# Designing a nanobody against ribosomal protein L11 methyltransferase

The target is ribosomal protein L11 methyltransferase, possibly one domain of it, from a termite gut metagenome.

Target sequence: MNYLEFTFHTIPSTEIIHDVLSAVLGEVGFDSFMEHECGIKGYIPKEAFNKEAMEEALRDFPLDDVRISYIWQEAEDKDWNEEWEKNRQ

Starting nanobody, numbered sequentially along the chain: QVQLVESGGGLVQAGGSLRLSCAASGSISSPYSMGWYRQAPGKQREVVATSLSSGLTFYADSVKGRFTISRDNDKNTVDLQMNNLKPEDTADYYCRAGVRIGPGIRRSYWGQGTQVTVSS

Predicted complex (target, then binder):
Amino acid sequence: MNYLEFTFHTIPSTEIIHDVLSAVLGEVGFDSFMEHECGIKGYIPKEAFNKEAMEEALRDFPLDDVRISYIWQEAEDKDWNEEWEKNRQ
Amino acid sequence: QVQLVESGGGLVQAGGSLRLSCAASGSISSPYSMGWYRQAPGKQREVVATSLSSGLTFYADSVKGRFTISRDNDKNTVDLQMNNLKPEDTADYYCRAGVRIGPGIRRSYWGQGTQVTVSS
Repeated sequence: MNYLEFTFHTIPSTEIIHDVLSAVLGEVGFDSFMEHECGIKGYIPKEAFNKEAMEEALRDFPLDDVRISYIWQEAEDKDWNEEWEKNRQ
Repeated sequence: QVQLVESGGGLVQAGGSLRLSCAASGSISSPYSMGWYRQAPGKQREVVATSLSSGLTFYADSVKGRFTISRDNDKNTVDLQMNNLKPEDTADYYCRAGVRIGPGIRRSYWGQGTQVTVSS
């Protein structure tokens, strides 16, 4: 089972915004979160991920004057596996 | 295991009051957040009020001055006092607890919801 890792940044960056963001993302399939500078990281199984559902939830974010941006990667990044193999030599 | 049980919903006339209660049961370490969200038919779930372990309290603009959130950490409960209710407050109200499940790792738990209907 493979996960996607999203790194979300918010402007402004406040505890309330991050708390509400994690609640909103939970409704579209994210099952866990990690603290992150100026945002949060969120984790979602690949088979549960729906990009349009996530982006709709972010567009309809219930707090005013909040900008949310993100980048993402696979949790089983093939480069990560290669790093592990290299480091074992 | 965390279970949240809401109570206090119902039908009320505009201008009336209701008090929602949410009790967390089972083994729960201090949630970093306890709060109330609501969802009207065909709409996205929205935050109503939330109380963070840091001491911060938040209210949506649409409910400020009318709703008051309170927590009892000894009983692991969170209540929402709703005064001067309006038809626009009609929704399913959900209790949420944000809980730490590991080092720096957080998860949301939700109650089943309680219906509030405000008639004009």

All structures and binding effects here are predicted by computer rather than measured.

## CDR3 and its partners in CDR1 and CDR2

Problem: Binder Ile101 has no steady contact, while Arg106 makes a backbone hydrogen bond with target Phe33 and a salt bridge with Glu35. What does Ile101Val/Arg106Trp do?

Solution: Predicted affinity rises, and this becomes the best design so far. The pose shifts. Trp106 keeps the backbone bond and packs against target Ser22, Phe33, Met34, Glu35 and Ile40, while Val101 only grazes Trp84 and Arg88. Binder Gln44 and Thr50 gain hydrogen bonds to target Asp60 and Asp19. Burying the large ring plausibly helps, though neither mutation is tested alone.

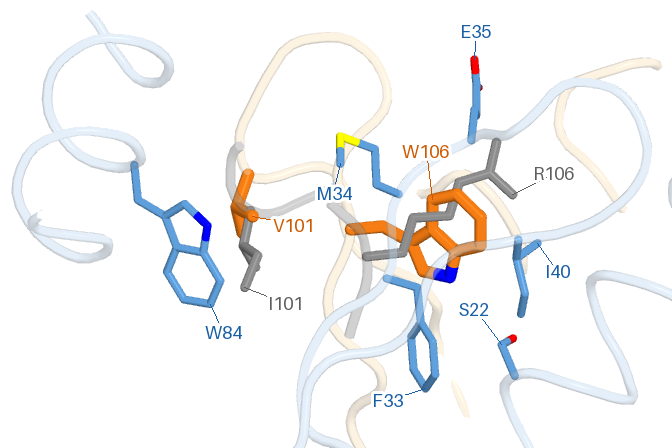
Arg106Trp/Ile101Val near target Phe33, Met34, Ile40 and Trp84, with old side chains gray, new ones orange and target residues blue. Only one of the repeated predictions is pictured each time, with dashes for its possible hydrogen bonds; the text goes by what most predictions agree on, which may be fewer bonds.

Problem: Binder Ser33 hydrogen-bonds to target Asp19, Trp106 occupies the patch around Phe33, and Arg107 rests on Ser32. How does Ser33Ala/Trp106Tyr/Arg107Glu compare?

Solution: It is far inferior by the score, with no reliable pose. Removing a hydroxyl, shrinking the ring and placing a negative charge near an acidic target could each contribute.

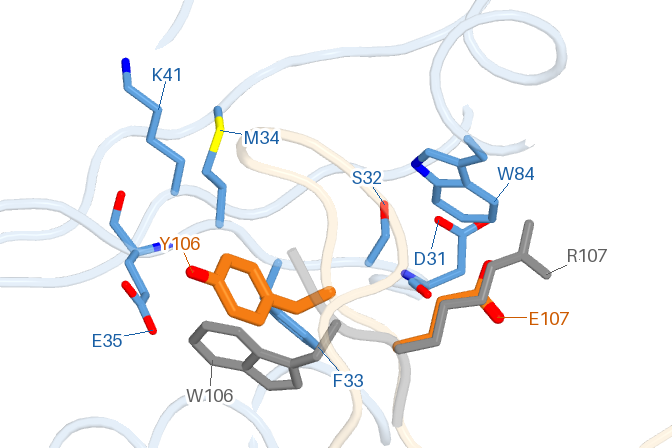
Trp106Tyr/Arg107Glu superimposed beside target Asp31, Ser32 and Phe33.

Problem: Binder Ser33 and Arg107 contact target Asp19 and Ser32, and Thr57 brushes Ile16. What follows from Ser33Tyr/Thr57Asn/Arg107Pro?

Solution: A large predicted loss, and the complex cannot be modelled with confidence. Tyrosine may crowd target Asp19, and proline may distort the backbone beside binder Trp106.

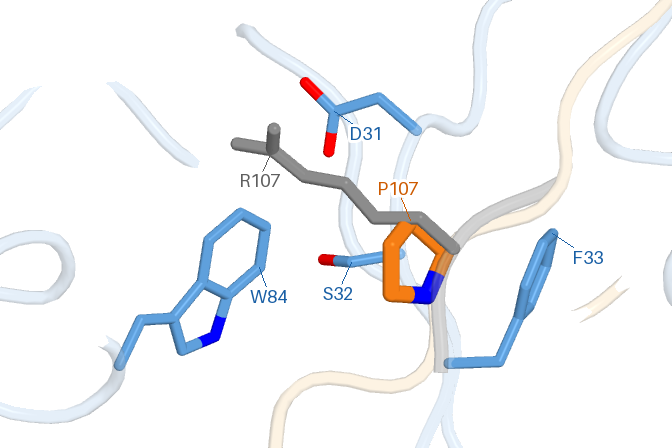
Arg107Pro superimposed beside target Asp31, Ser32 and Phe33.

Problem: Binder Ser33 and Ser54 hydrogen-bond to target Asp19 and Glu15. Arg96 forms a salt bridge with Asp19, bonds to Ser22 and lies against Ala23. How does Ser33Arg/Ser54Asn/Arg96Trp fare?

Solution: The candidate is predicted to bind more weakly. Arg33 forms salt bridges with target Asp19 and Glu35, and Trp96 covers Ser22 and Ala23. Binder Ser53 takes over bonding to target Glu15, but Thr50 loses its hydrogen bond, and Leu52 and Leu56 leave Glu15. The new charge pairs apparently fail to offset the disturbed CDR2 contacts.

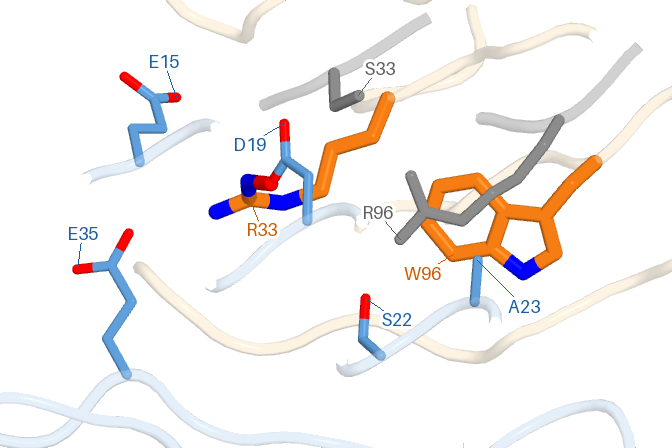
Arg96Trp/Ser33Arg with target Asp19, Ser22, Ala23 and Glu35.

Problem: Binder Ser54 bonds to target Glu15, and Trp106 reaches from Ser22 to Ile40. What is the effect of Ser54Asn/Trp106Tyr?

Solution: Predicted affinity falls steeply, and no trustworthy pose emerges. Asn54 allowed a pose in the previous candidate, so suspicion falls on tyrosine, which is smaller than tryptophan and ends in a polar hydroxyl.

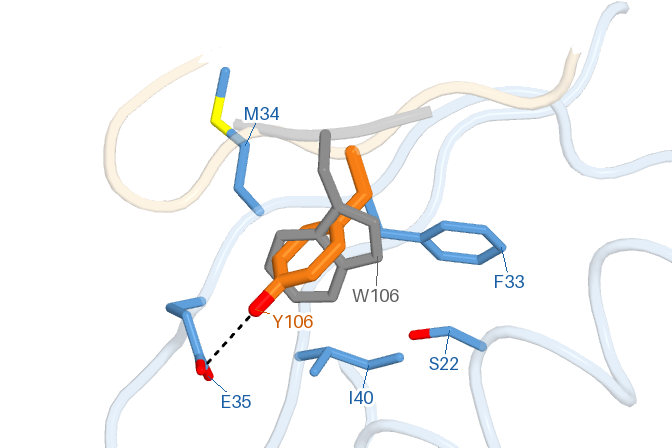
Trp106Tyr with target Ser22, Phe33, Met34 and Ile40.

Problem: Binder Pro103 lacks a lasting contact, whereas Trp106 packs around target Phe33. What about Pro103Val/Trp106Tyr?

Solution: This is predicted to weaken binding greatly, again leaving the pose uncertain. Losing proline may loosen the loop, but three different candidates with the same result point toward their shared Tyr106.

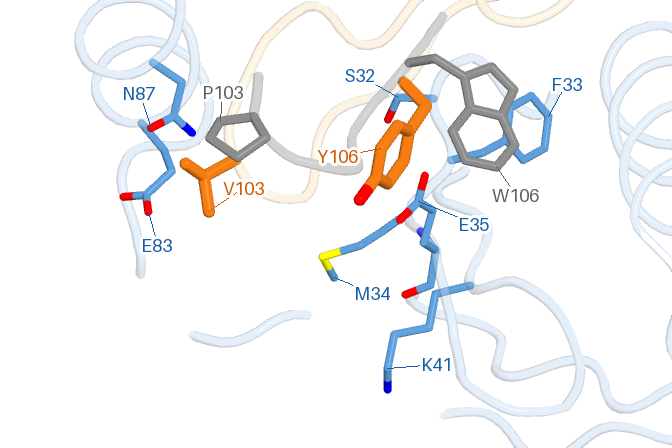
Trp106Tyr/Pro103Val superimposed near target Phe33, Met34 and Glu35.

Problem: Binder Ser54 bonds to target Glu15, Ile105 leans on Met34, and Trp106 lies against Phe33 and its neighbours. How does Ser54Asp/Ile105Phe/Trp106Arg compare?

Solution: It is much inferior by the score. Phe105 extends to target Trp84 and Asn87, and Arg106 forms salt bridges with Asp19 and Glu35. However, Asp54 makes no steady contact, and binder Gln44 and Thr50 lose their hydrogen bonds. Repulsion from target Glu15 and the missing tryptophan are both plausible causes.

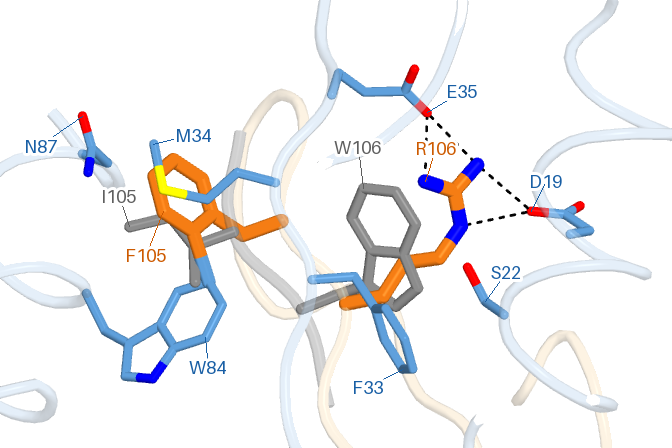
Trp106Arg/Ile105Phe with target Asp19, Met34, Glu35 and Trp84.

## The target helix around Asp19

Problem: Binder Tyr32 packs against target Asp19, and Arg96 engages Asp19, Ser22 and Ala23. What does Tyr32Arg/Arg96Gln do?

Solution: Predicted affinity drops sharply. The nanobody adopts a different pose, with Arg32 pairing with target Glu27 and Gln96 bonding to Asp64. Giving up two contacts to Asp19 at once may unseat it.

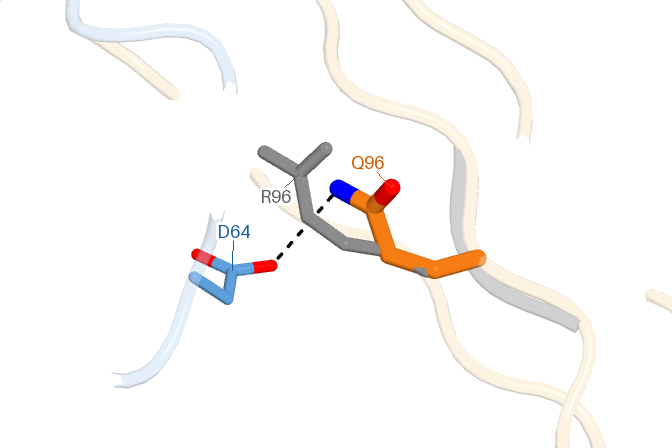
Arg96Gln with target Asp64, the old binder superimposed on the new pose.

## The target strand around Glu35

Problem: Binder Gly104 and Trp106 make backbone hydrogen bonds with target Glu35 and Phe33, and Trp106 also packs there. What comes of Gly104Lys/Trp106Asn?

Solution: A predicted loss. Asn106 keeps its backbone bond but none of the packing, Lys104 only skims the strand, and binder Arg107 leaves target Ser32. One backbone bond seems insufficient to replace the ring's contacts.

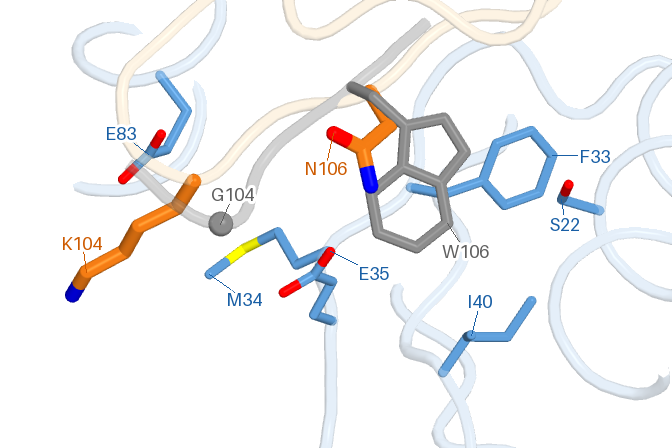
Trp106Asn/Gly104Lys with target Phe33, Met34 and Glu35.

Problem: Binder Gly104 meets target Glu35 through its backbone alone. What does Gly104Arg do by itself?

Solution: It is predicted to strengthen binding and is carried forward. Arg104 keeps the backbone bond, packs along target Glu35 and forms a salt bridge with it, while binder Trp110 gains contact with target Glu27. The long, positive side chain probably helps by adding contacts while preserving the strand pairing.

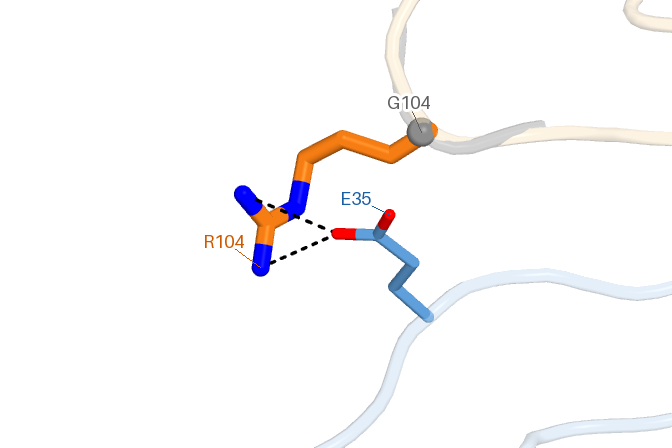
Gly104Arg with target Glu35.

## Polar contacts along the helix

Problem: Binder Thr50 and Ser54 hydrogen-bond to target Asp19 and Glu15, and Arg96 contacts Asp19, Ser22 and Ala23. How does Thr50Leu/Ser54Trp/Arg96Ser fare?

Solution: It is predicted to bind far more weakly. Leu50 merely grazes target Val20, and Trp54 and Ser96 make no stable contacts. Binder Pro103 and Ile105 gain packing on target Arg88 and Trp84, but this evidently cannot make up for the helix's lost polar partners.

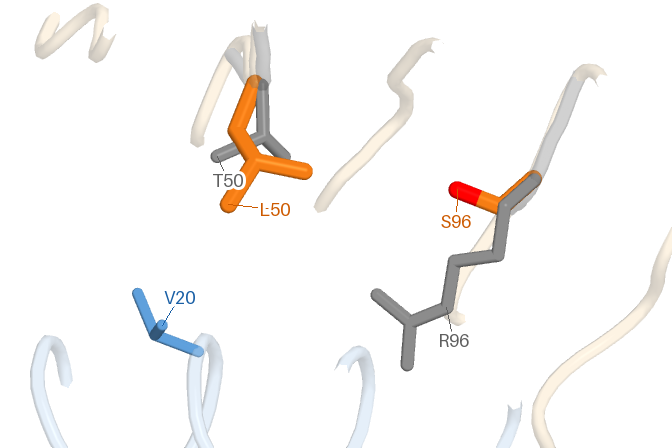
Arg96Ser/Thr50Leu with target Val20, the old binder superimposed on the new pose.

## CDR3 along the strand

Problem: Binder Ile105 packs against target Met34, and Arg107 against Asp31 and Ser32. What is the effect of Ile105Pro/Arg107Tyr?

Solution: The predicted loss is large, with no dependable pose. Proline suits strand pairing poorly and would sit between two backbone-bonded residues. Tyr107 also removes a positive charge near target Asp31.

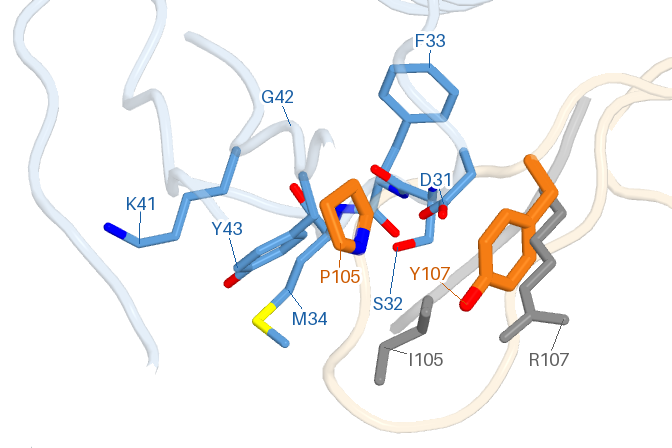
Arg107Tyr/Ile105Pro superimposed beside target Asp31, Ser32 and Met34.

Problem: Binder Arg104 holds target Glu35 through a backbone bond, packing and a salt bridge. How does Arg104His compare?

Solution: This single mutation is far inferior by the score and yields no convincing pose. Histidine is shorter and mostly neutral, but glycine works here with no charge at all, so the ring may simply fit poorly.

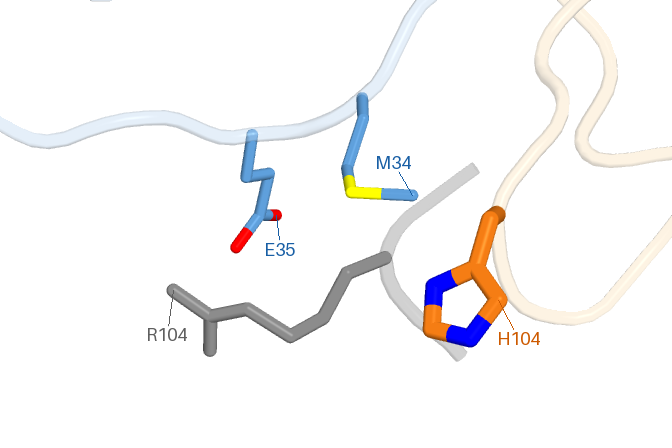
Arg104His superimposed beside target Met34 and Glu35.

## CDR2 and the base of CDR3

Problem: Binder Thr57 only brushes target Ile16. What does Thr57Lys do?

Solution: Predicted affinity is essentially unchanged, and Thr57 stays. Lysine makes the same glancing contact, suggesting a peripheral position. The salt bridge between binder Arg104 and target Glu35 disappears, which local contacts do not explain.

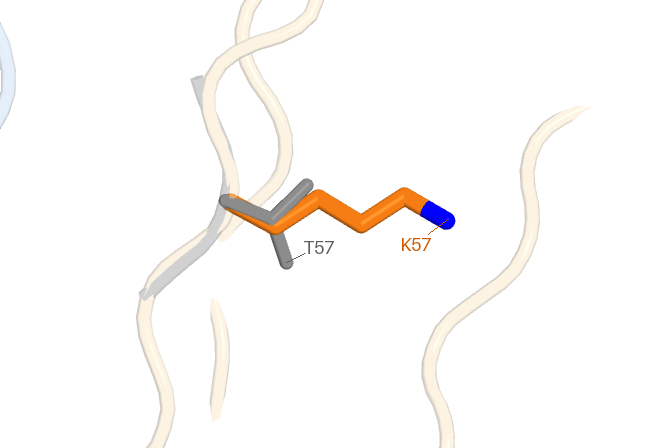
Thr57Lys, with no target residue close enough to draw.

Problem: Binder Leu56 packs against target Glu15, and Phe58 against Ile16 and Leu63. Ser108 lightly touches Ser22, Ala23 and Phe33. What follows from Leu56Gly/Phe58Val/Ser108Ile?

Solution: Predicted affinity falls a long way. Ile108 packs on target Ser22 and Phe33, but Gly56 only grazes Ile16 and Val58 no longer reaches Leu63. Binder Val47 leaves target Val20, Arg96 loses its bond to target Ser22, and binder Asp61 approaches the like-charged target Asp64. Lost hydrophobic packing is a likely contributor.

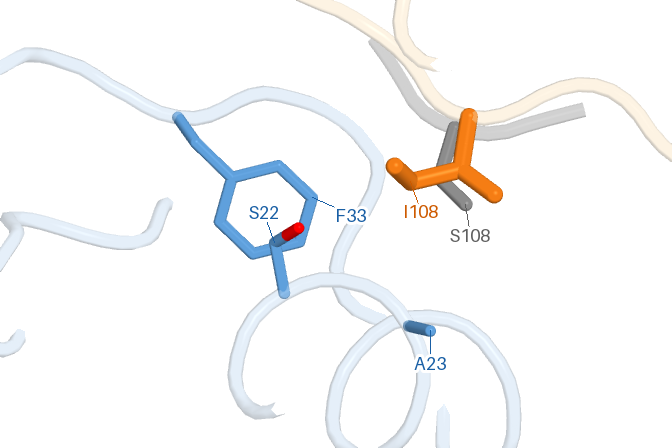
Ser108Ile with target Ser22, Ala23 and Phe33.

Problem: Binder Leu56 rests on target Glu15, Arg96 engages Asp19, Ser22 and Ala23, and Ser108 skims Ser22, Ala23 and Phe33. How does Leu56Gly/Arg96Gln/Ser108Thr fare?

Solution: It is predicted to bind more tightly and replaces the best design so far. Thr108 packs against target Phe33, Gln96 keeps only the Ala23 contact, and Gly56 brushes Ile16. Threonine's extra methyl may help, but the contacts do not fully explain the gain. Gly56 and Gln96 each appeared in a much poorer candidate, so the accompanying mutations seem to matter.

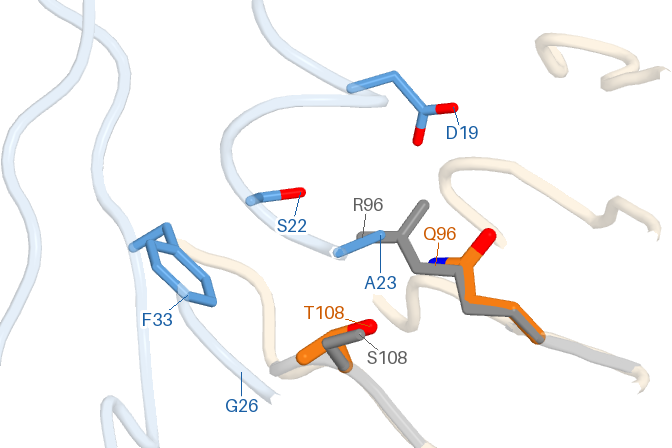
Arg96Gln/Ser108Thr with target Asp19, Ser22, Ala23 and Phe33.

## What this target wants from a binder

The best design overall carries Leu56Gly/Arg96Gln/Ile101Val/Gly104Arg/Arg106Trp/Ser108Thr. It has a confidently modelled interface and is far superior to the start by the score.

Final sequence: QVQLVESGGGLVQAGGSLRLSCAASGSISSPYSMGWYRQAPGKQREVVATSLSSGGTFYADSVKGRFTISRDNDKNTVDLQMNNLKPEDTADYYCQAGVRVGPRIWRTYWGQGTQVTVSS

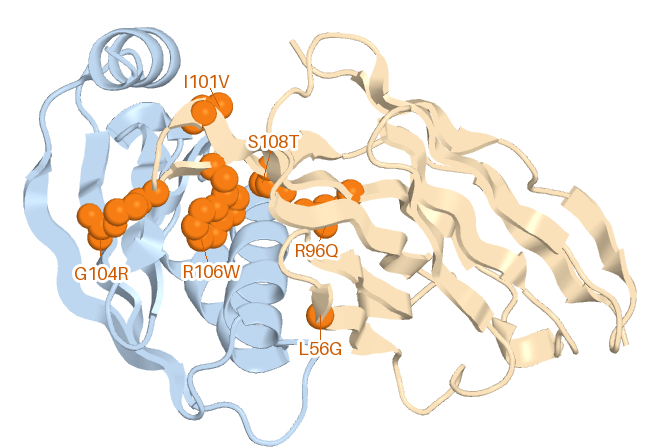
The final complex, with the target pale blue, the binder pale orange and the mutated side chains as orange spheres.

Along the target strand, the predictions favor a CDR3 that pairs its backbone with Phe33 and Glu35. Tryptophan at binder position 106 supplies broad packing, and arginine suits 104, although the final salt bridge to target Glu35 comes from Arg100. Ile105, Arg107 and Thr108 extend the contact.

Along the helix, they favor small hydroxyl side chains at binder positions 33, 50 and 54, facing target Asp19 and Glu15. Tyr32 and Leu52 pack there too, and Phe58 covers target Ile16 and Leu63. Framework Gln44 and Arg45 meet target Asp60 and Glu27. Positions 56 and 96 can give up contacts in the right combination, and 57 tolerates lysine.

The predictions disfavor histidine at 104. With less certainty, because these mutations came in groups, they also disfavor replacing Trp106, proline at 105 or 107, acidic residues at 54 or 107, and a smaller residue at 58. New salt bridges alone do not ensure a predicted gain when existing packing and hydrogen bonds are lost.